Engineer: The target is the bacterial hydrogenase maturation factor HypA.

Target sequence: MHELSIVCSIVELAAEAAEGRSVRRVTIEIGALSGVEPQALAFCFPEVARGTSLENATLDIREVDAKARCDVCGTEFPTPDILSACPCGSRQFQRLRGEELNIKSIEVEEAA

Starting nanobody, numbered sequentially like the target: EVQLVESGGGLVQAGGSLRLSCVASGISISNNRLAWYRQPPGNERDWVATILNEITVEADSVKGRFTVSRDNAKNTLYLQMNSLEPEDTATYYCWDQRNGIWGQGTLVTVSS

The two are predicted to dock like this:
């Protein structure tokens, strides 16, 4: 399952970034155009995190709407799928967001 | 021959942007753990960002400003650097963990 592999990568990268500390919370951003189902990641996370420094961590998922800026008219417009075009009719635009699959933050337990 | 070649470095004013590329030859970088590191003048090499599969994570010092990405069809790793600051001045290296190889580096200089 594609989402299982992604959760494994999240846990691996977050555990390394935590440098051996227990993780309290991991926040990830998932773009609307990423092709990844947030609920599937959340479902897989507890089992993959078991036995790692993320075992007791909360997984927070922030979904990011896809947006672009038109090269012709400068309008920022939503791009909920790959067929979207600027309201002016142009297909020339710069993607601003929507393809994220990123660990936004990692909150760790401080040593006492 | 197996190598990583960085490019895209140069002189840029503070607040500016650059996109670095790291082209791999002789190996496929698909699904490898790849990273960007940087070595500021007179300092040690510091971690900047990592990608594993499709998951990315950036160091706290560059979060929100730098984005790492990979184009498997072009066998290329990218680092999009926005809102550059003078402290971002460094030689930037790409690293492929699976194959244990570094690129030669590309110099980025950010002037005030």
């Amino acid at each position: 399952m594609h989402e299982l592999s992604i959760v494994c990568s999240i846990v691996e990268l977050a555990a390394e970034a935590a440098e051996g500390r227990s993780v309290r919370r991991v926040t990830i951003e998932i773009g609307a155009l990423s092709g990844v189902e947030p609920q599937a990641l959340a479902f897989c996370f507890p089992e993959v995190a078991r036995g790692t420094s993320l075992e007791n961590a909360t997984l927070d998922i922030r979904e990011v709407d896809a947006k672009a800026r038109c090269d012709v008219c400068g309008t920022e417009f939503p791009t909920p799928d790959i067929l979207s075009a600027c309201p002016c009719g142009s297909r020339q635009f710069q993607r601003l967001r929507g393809e994220e699959l990123n660990i936004k933050s990692i909150e760790v337990e401080e040593a006492a | 021959e197996v190598q990583l070649v960085e490019s895209g470095g140069g002189l840029v004013q503070a607040g500016g942007s650059l996109r670095l590329s790291c082209v791999a030859s002789g190996i496929s970088i698909s699904n490898n753990r790849l990273a960007w590191y940087r070595q500021p003048p007179g300092n040690e090499r510091d971690w900047v960002a990592t990608i594993l599969n499709e998951i990315t994570v950036e160091a706290d010092s560059v979060k929100g400003r730098f984005t790492v990405s990979r184009d498997n069809a072009k066998n290329t790793l990218y680092l999009q650097m926005n809102s550059l600051e003078p402290e971002d001045t460094a030689t930037y290296y790409c690293w492929d963990q699976r194959n244990g190889i570094w690129g030669q580096g590309t110099l980025v200089t950010v002037s005030s």

Analyst: All structures and binding effects here are model predictions, so experiments might show something different.

Engineer: The first design changes the nanobody's arginine 33 to lysine, threonine 50 to serine, glutamate 54 to tyrosine and isoleucine 55 to threonine. Gain, loss or no change?

Analyst: A large predicted loss, with no reliable binding pose. In the starting nanobody, CDR2 residue Ile55 sits between the target's helix (Ile6, Ser9, Ile10, Leu13) and strand (Leu101, Ile103). Polar threonine probably suits that greasy patch poorly, though any of the four mutations could contribute.

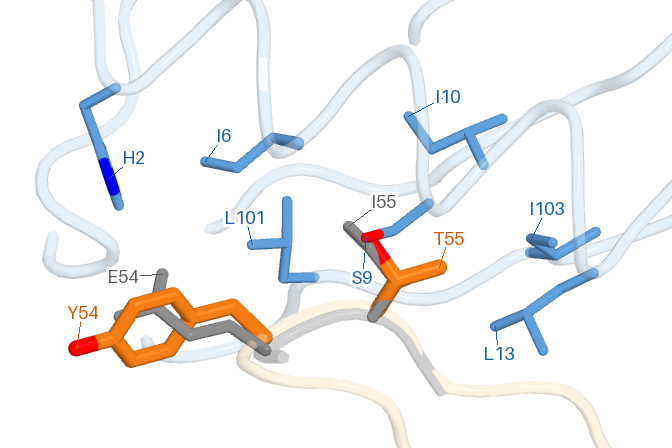
Isoleucine 55 to threonine and glutamate 54 to tyrosine are overlaid on the parent's pose near target His2, Ile6 and Leu101, with old side chains gray, new ones orange and target residues blue. Each close-up shows one of several predicted models, with close polar atoms joined by dashes; the text goes by what most predictions agree on, which may be fewer bonds.

Engineer: Would threonine 50 to serine, asparagine 53 to tyrosine, glutamate 54 to valine and isoleucine 55 to glutamate bind less well than the parent sequence?

Analyst: Yes, far less well, the prediction says, and no dependable pose emerges. Glu55 would bury a charge in the same patch, and the binder's Asn53 hydrogen bond to target Ser9 may also be missed. The effects can't be separated.

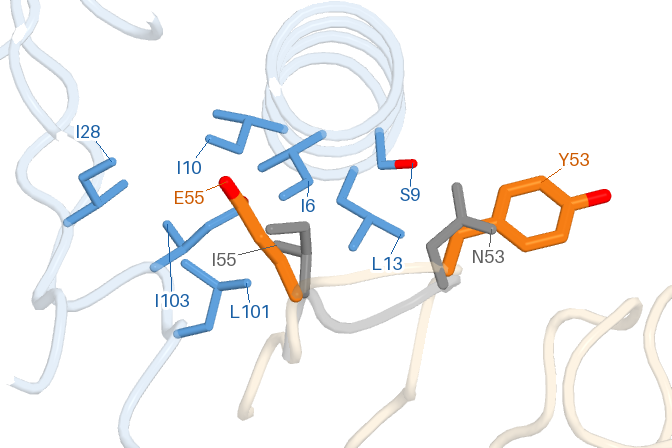
Isoleucine 55 to glutamate and asparagine 53 to tyrosine are overlaid on the parent's pose near target Ser9, Ile10 and Leu13.

Engineer: For glutamate 54 to valine alone, which way does binding move?

Analyst: Upward: predicted binding improves. Glutamate hydrogen-bonds to target His2, whereas valine rests against target Ile6 and Leu101. That nonpolar contact seems worth more than the lost bond. This becomes the parent sequence.

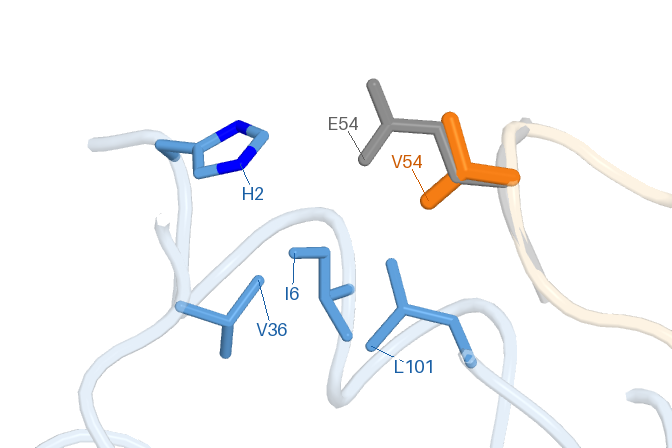
Glutamate 54 to valine is shown with target His2, Ile6, Val36 and Leu101.

Engineer: Does isoleucine 55 to valine disrupt association?

Analyst: No, it is predicted to promote it. One carbon shorter, valine gives up target Ile6 but keeps the rest of the patch. The binder's Val54 also trades packing on target Leu101 for a backbone hydrogen bond to it, so the smaller side chain may let CDR2 settle against the strand. Val55 is carried forward.

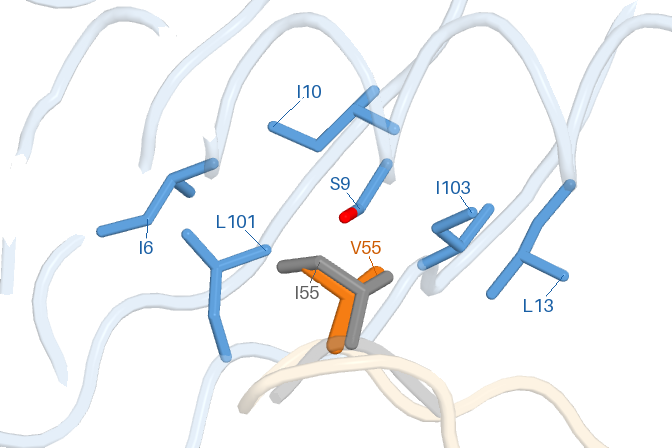
Isoleucine 55 to valine is shown among target Ile6, Ile10, Leu13, Leu101 and Ile103.

Engineer: Gain, loss or no change from threonine 56 to alanine?

Analyst: A predicted loss. The binder's Thr56 pairs backbone to backbone with target Leu101 and Ile103, like an extra strand of a sheet. Alanine keeps those bonds but lacks the hydroxyl that bonds to target Asn102, which likely explains the drop.

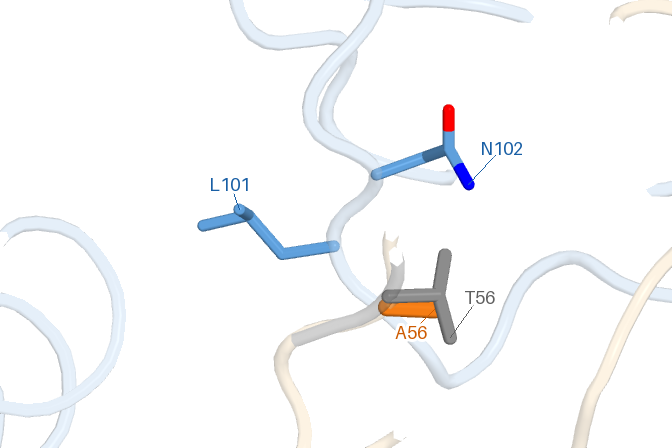
Threonine 56 to alanine is shown beside target Leu101 and Asn102.

Engineer: Would arginine 33 to asparagine weaken binding?

Analyst: Yes, it is predicted to bind much less well, without a convincing pose. Arg33, in CDR1, forms salt bridges with Glu12 and Glu16 on the target helix. Short, neutral asparagine cannot make them, and this parent sequence seems to depend on them.

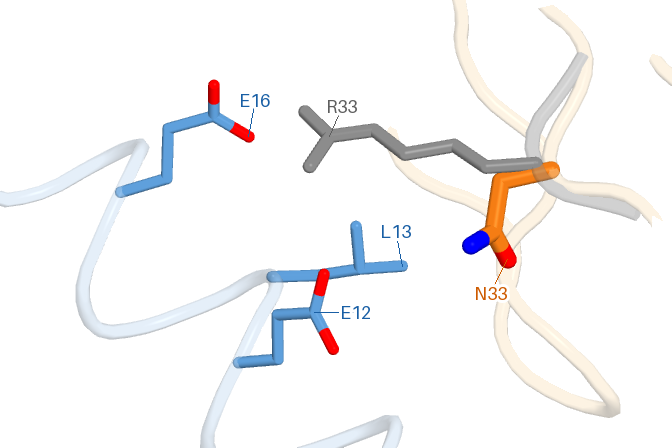
Arginine 33 to asparagine is overlaid on the parent's pose near target Glu12, Leu13 and Glu16.

Engineer: Which direction does valine 57 to tyrosine take it?

Analyst: Sharply downward in the prediction, with no trustworthy pose. The binder's Val57 nestles against target Leu13 and Ile103, where helix meets strand, and an aromatic ring is probably too bulky there.

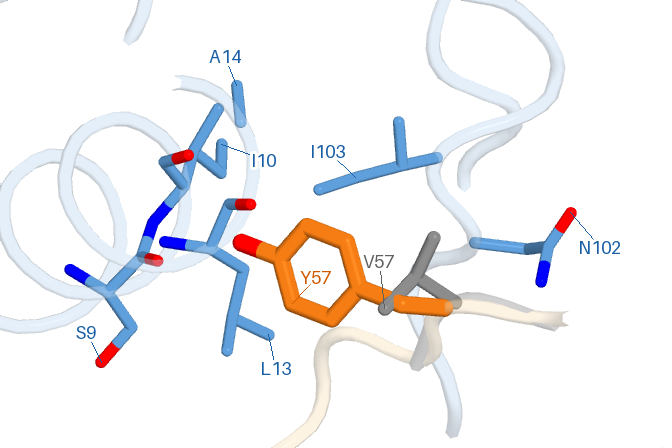
Valine 57 to tyrosine is overlaid on the parent's pose near target Ile10, Leu13 and Ile103.

Engineer: Take arginine 33 to asparagine, valine 54 to arginine, valine 57 to isoleucine and arginine 98 to aspartate together. Is association disrupted?

Analyst: No, predicted association improves, and all four enter the parent sequence. Arg54 loses valine's backbone bond to target Leu101, but its long stem lies on Ile6 and Leu101, and it hydrogen-bonds to the backbone of target Ser34. Ile57 keeps valine's partners. With the salt bridges gone, the binder's Asn33 and Gln97 both hydrogen-bond to target Glu16. Position 98, in CDR3, has no lasting contact before or after. No single mutation can take the credit, but Asn33, so costly alone, is tolerated in this company.

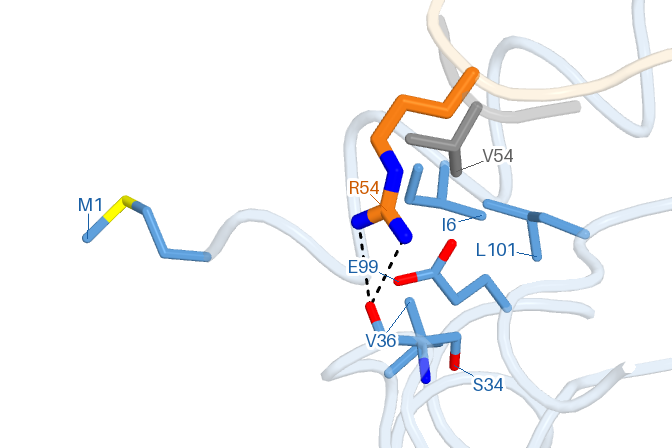
Valine 54 to arginine is shown with target Ile6, Ser34, Val36 and Leu101.

Engineer: Glutamate 58 to tyrosine: gain, loss or no change?

Analyst: A large predicted loss, leaving the pose uncertain. The binder's Glu58 hydrogen-bonds to target Asn102. Tyrosine may be too large to make that bond from the same spot.

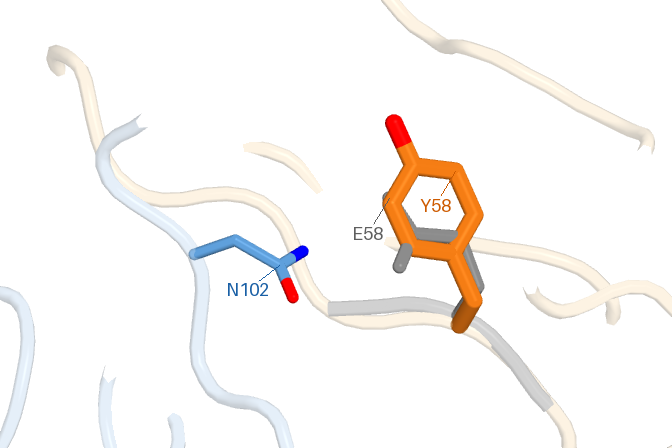
Glutamate 58 to tyrosine is overlaid on the parent's pose beside target Asn102.

Engineer: Would threonine 50 to methionine, leucine 52 to alanine, threonine 56 to isoleucine and isoleucine 57 to threonine bind less well?

Analyst: Yes, far less well by prediction, and no reliable pose remains. The binder's Thr50, Leu52 and Ile57 all touch target Leu13. Shrinking one and making another polar probably weakens that cluster, while Ile56 has no hydroxyl for target Asn102. The blame can't be apportioned.

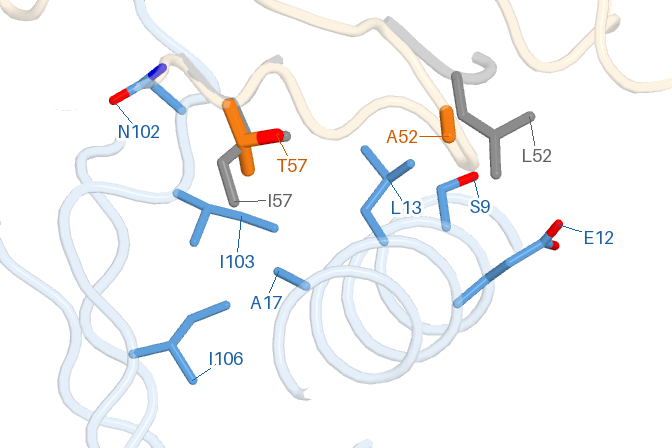
Leucine 52 to alanine and isoleucine 57 to threonine are overlaid on the parent's pose near target Glu12, Leu13 and Ile103.

Engineer: Which way for threonine 50 to glutamine, leucine 52 to tryptophan, valine 55 to leucine and glutamine 97 to methionine?

Analyst: Steeply downward, as modelled, although the pose holds. Trp52 and Leu55 retain the old contacts, and Gln50 gains a hydrogen bond to target Glu16. However, the binder's Asn33 loses its bond to Glu16, and Met97 only grazes that residue. Lost bonds or crowding may matter, but the contacts don't fully explain so large a drop.

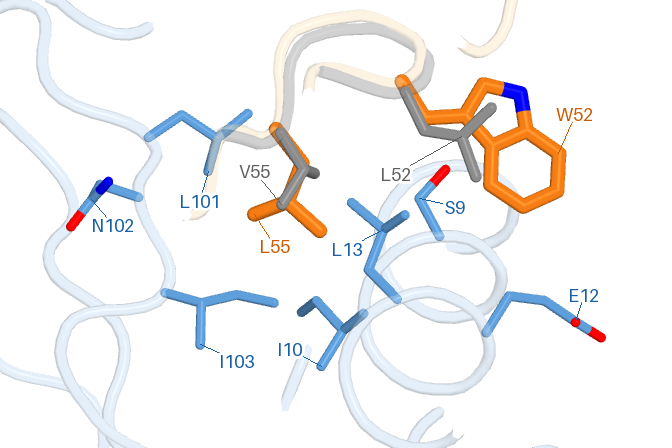
Valine 55 to leucine and leucine 52 to tryptophan are shown with target Ser9, Glu12, Leu13 and Ile103.

Engineer: Does asparagine 32 to histidine disrupt association?

Analyst: Yes, severely in the prediction, with no dependable pose. The binder's Asn32 has no stable contact with the target, so contacts offer no explanation. It might help shape CDR1.

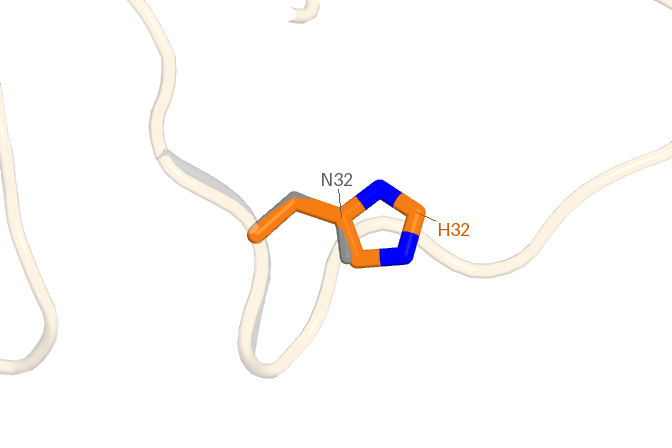
Asparagine 32 to histidine is overlaid on the parent's pose, with no target residue close enough to draw.

Engineer: Gain, loss or no change from threonine 56 to glycine?

Analyst: A large predicted loss, and the pose becomes unreliable. Like alanine, glycine lacks the hydroxyl for target Asn102. Its flexibility probably also loosens the backbone pairing with the target strand, whereas branched threonine favors a strand shape.

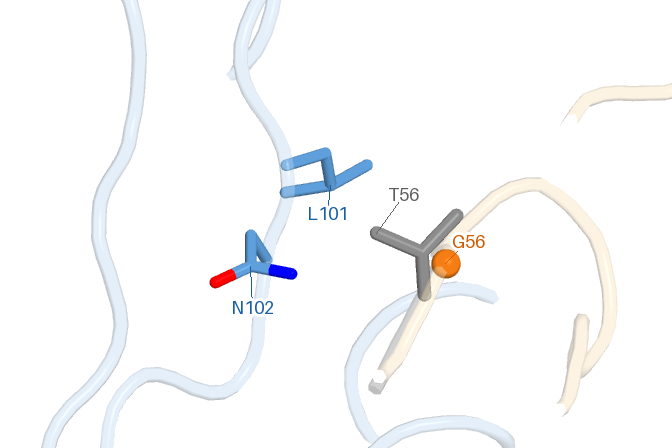
Threonine 56 to glycine is overlaid on the parent's pose beside target Leu101 and Asn102.

Engineer: Would serine 28 to threonine bind less well?

Analyst: No, it is expected to bind about as well. Neither side chain at this CDR1 position makes lasting contact with the target. The parent sequence keeps serine.

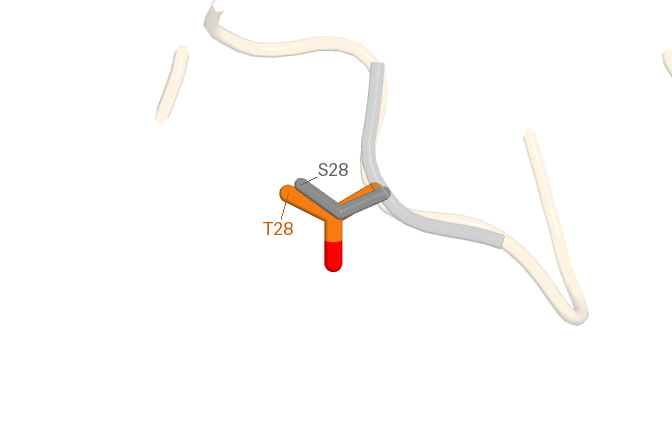
Serine 28 to threonine is shown, with no target residue close enough to draw.

Engineer: What direction for asparagine 33 to aspartate?

Analyst: No real change in predicted binding. The hydrogen bond to target Glu16 gives way to a negative charge near Glu12 and Glu16. That should repel, and the contacts don't show why it costs so little. Position 33 seems to matter less in this parent sequence, which keeps asparagine.

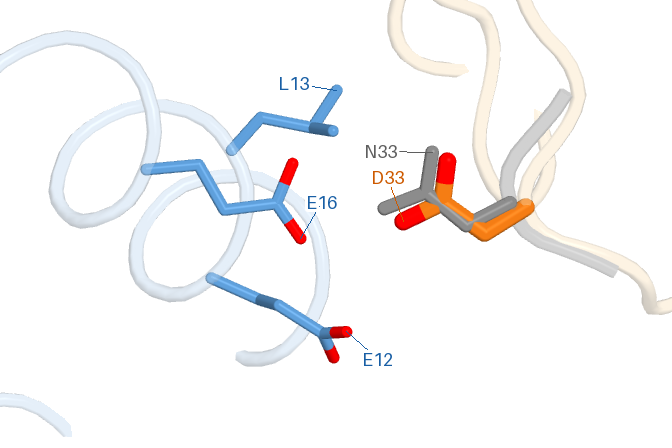
Asparagine 33 to aspartate is shown near target Glu12, Leu13 and Glu16.

Engineer: Does valine 55 to threonine disrupt association?

Analyst: Yes, the predicted disruption is large, with no credible pose. Threonine has nearly valine's shape but swaps a methyl for a hydroxyl. This points to polarity as the problem among target Ile10, Leu13, Leu101 and Ile103, whose side chains offer no hydrogen bond.

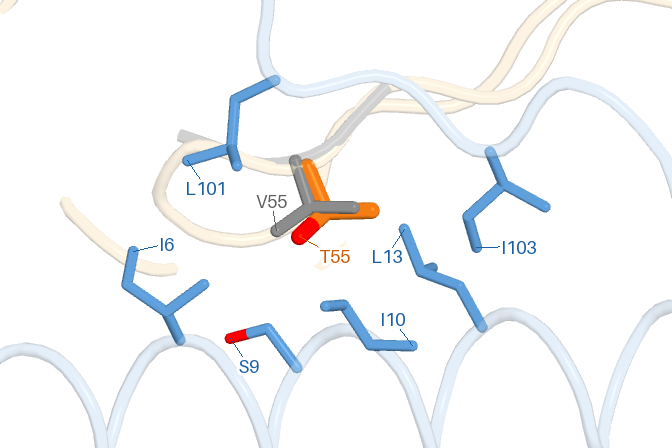
Valine 55 to threonine is overlaid on the parent's pose among target Ile10, Leu13, Leu101 and Ile103.

Engineer: Arginine 54 to histidine, valine 55 to methionine, isoleucine 57 to aspartate and glutamate 58 to arginine: gain, loss or no change?

Analyst: A large predicted loss, without a settled pose. Asp57 would press a charge against target Leu13 and Ile103, and Met55 may overfill valine's space. The bonds to target Ser34 and Asn102 are also at risk, so no one cause is established.

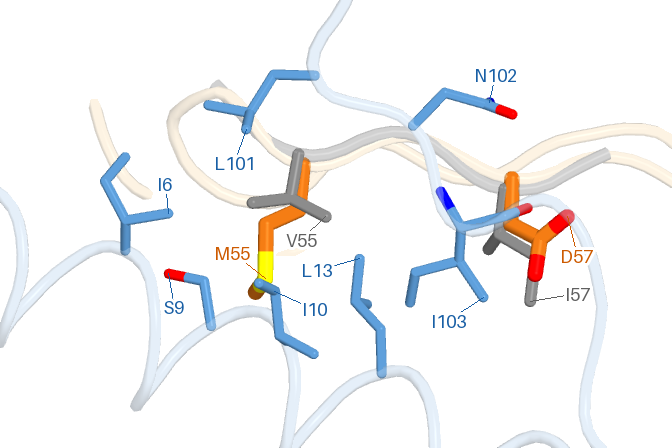
Valine 55 to methionine and isoleucine 57 to aspartate are overlaid on the parent's pose near target Leu13, Leu101 and Ile103.

Engineer: Would leucine 52 to glycine bind less well?

Analyst: Yes, predicted binding is weaker. Leucine covers Ser9, Glu12 and Leu13 on the target helix, while glycine merely brushes Ser9 and Leu13. The binder's Asn33 also switches its bond from target Glu16 to Glu12. The lost packing is the likelier cause.

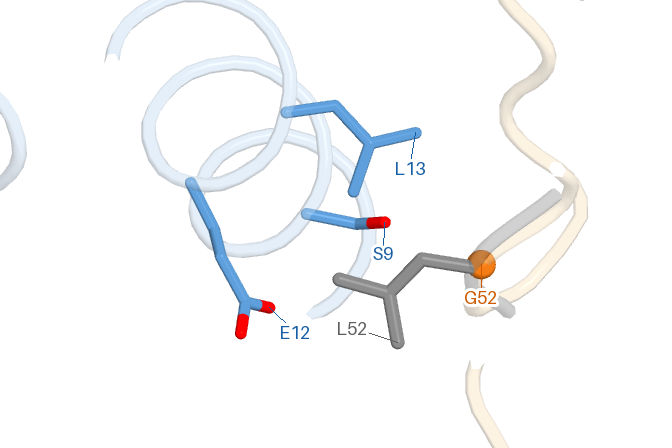
Leucine 52 to glycine is shown against target Ser9, Glu12 and Leu13.

Engineer: And which way does glutamate 58 to histidine move binding?

Analyst: Neither way: predicted binding is about the same. Histidine keeps the hydrogen bond to target Asn102, although the binder's Thr56 loses its backbone bond to that residue. Given tyrosine's result, a polar group that fits seems to matter more than negative charge. Glu58 stays.

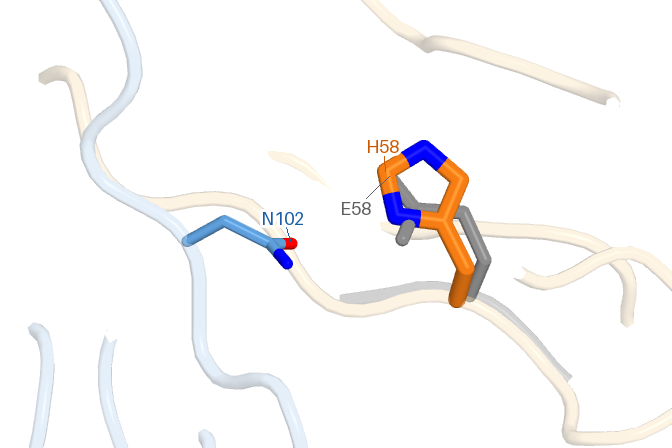
Glutamate 58 to histidine is shown beside target Asn102.

Engineer: Which design is best overall?

Analyst: The one carrying Asn33, Arg54, Val55, Ile57 and Asp98. It is predicted to bind far better than the start, with a confidently modelled interface.

Final sequence: EVQLVESGGGLVQAGGSLRLSCVASGISISNNNLAWYRQPPGNERDWVATILNRVTIEADSVKGRFTVSRDNAKNTLYLQMNSLEPEDTATYYCWDQDNGIWGQGTLVTVSS

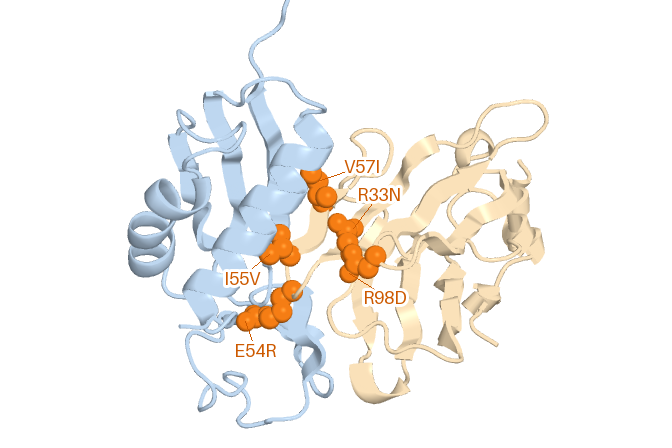
The final complex shows the target in pale blue and the binder in pale orange, with side chains that differ from the start as orange spheres.

Engineer: So what does this target want from a binder?

Analyst: The predictions favor a CDR2 that pairs with the target's strand and fills the nonpolar groove between that strand and the helix. On the binder, that means compact, nonpolar side chains at 55 and 57, with valine preferred over isoleucine at 55, and leucine at 52 to cover the helix. Position 54 does well with something that packs on target Ile6 and Leu101. Threonine at 56 and glutamate or histidine at 58 supply hydrogen bonds to target Asn102. At the rim, Asn33 and Gln97 bond to target Glu16, though giving up Arg33 is tolerated only alongside other mutations.

The predictions disfavor polar or charged groups in the groove, tyrosine at 57 or 58, stripping the side chain from 52 or 56, and histidine at 32, even though that position makes no steady contact.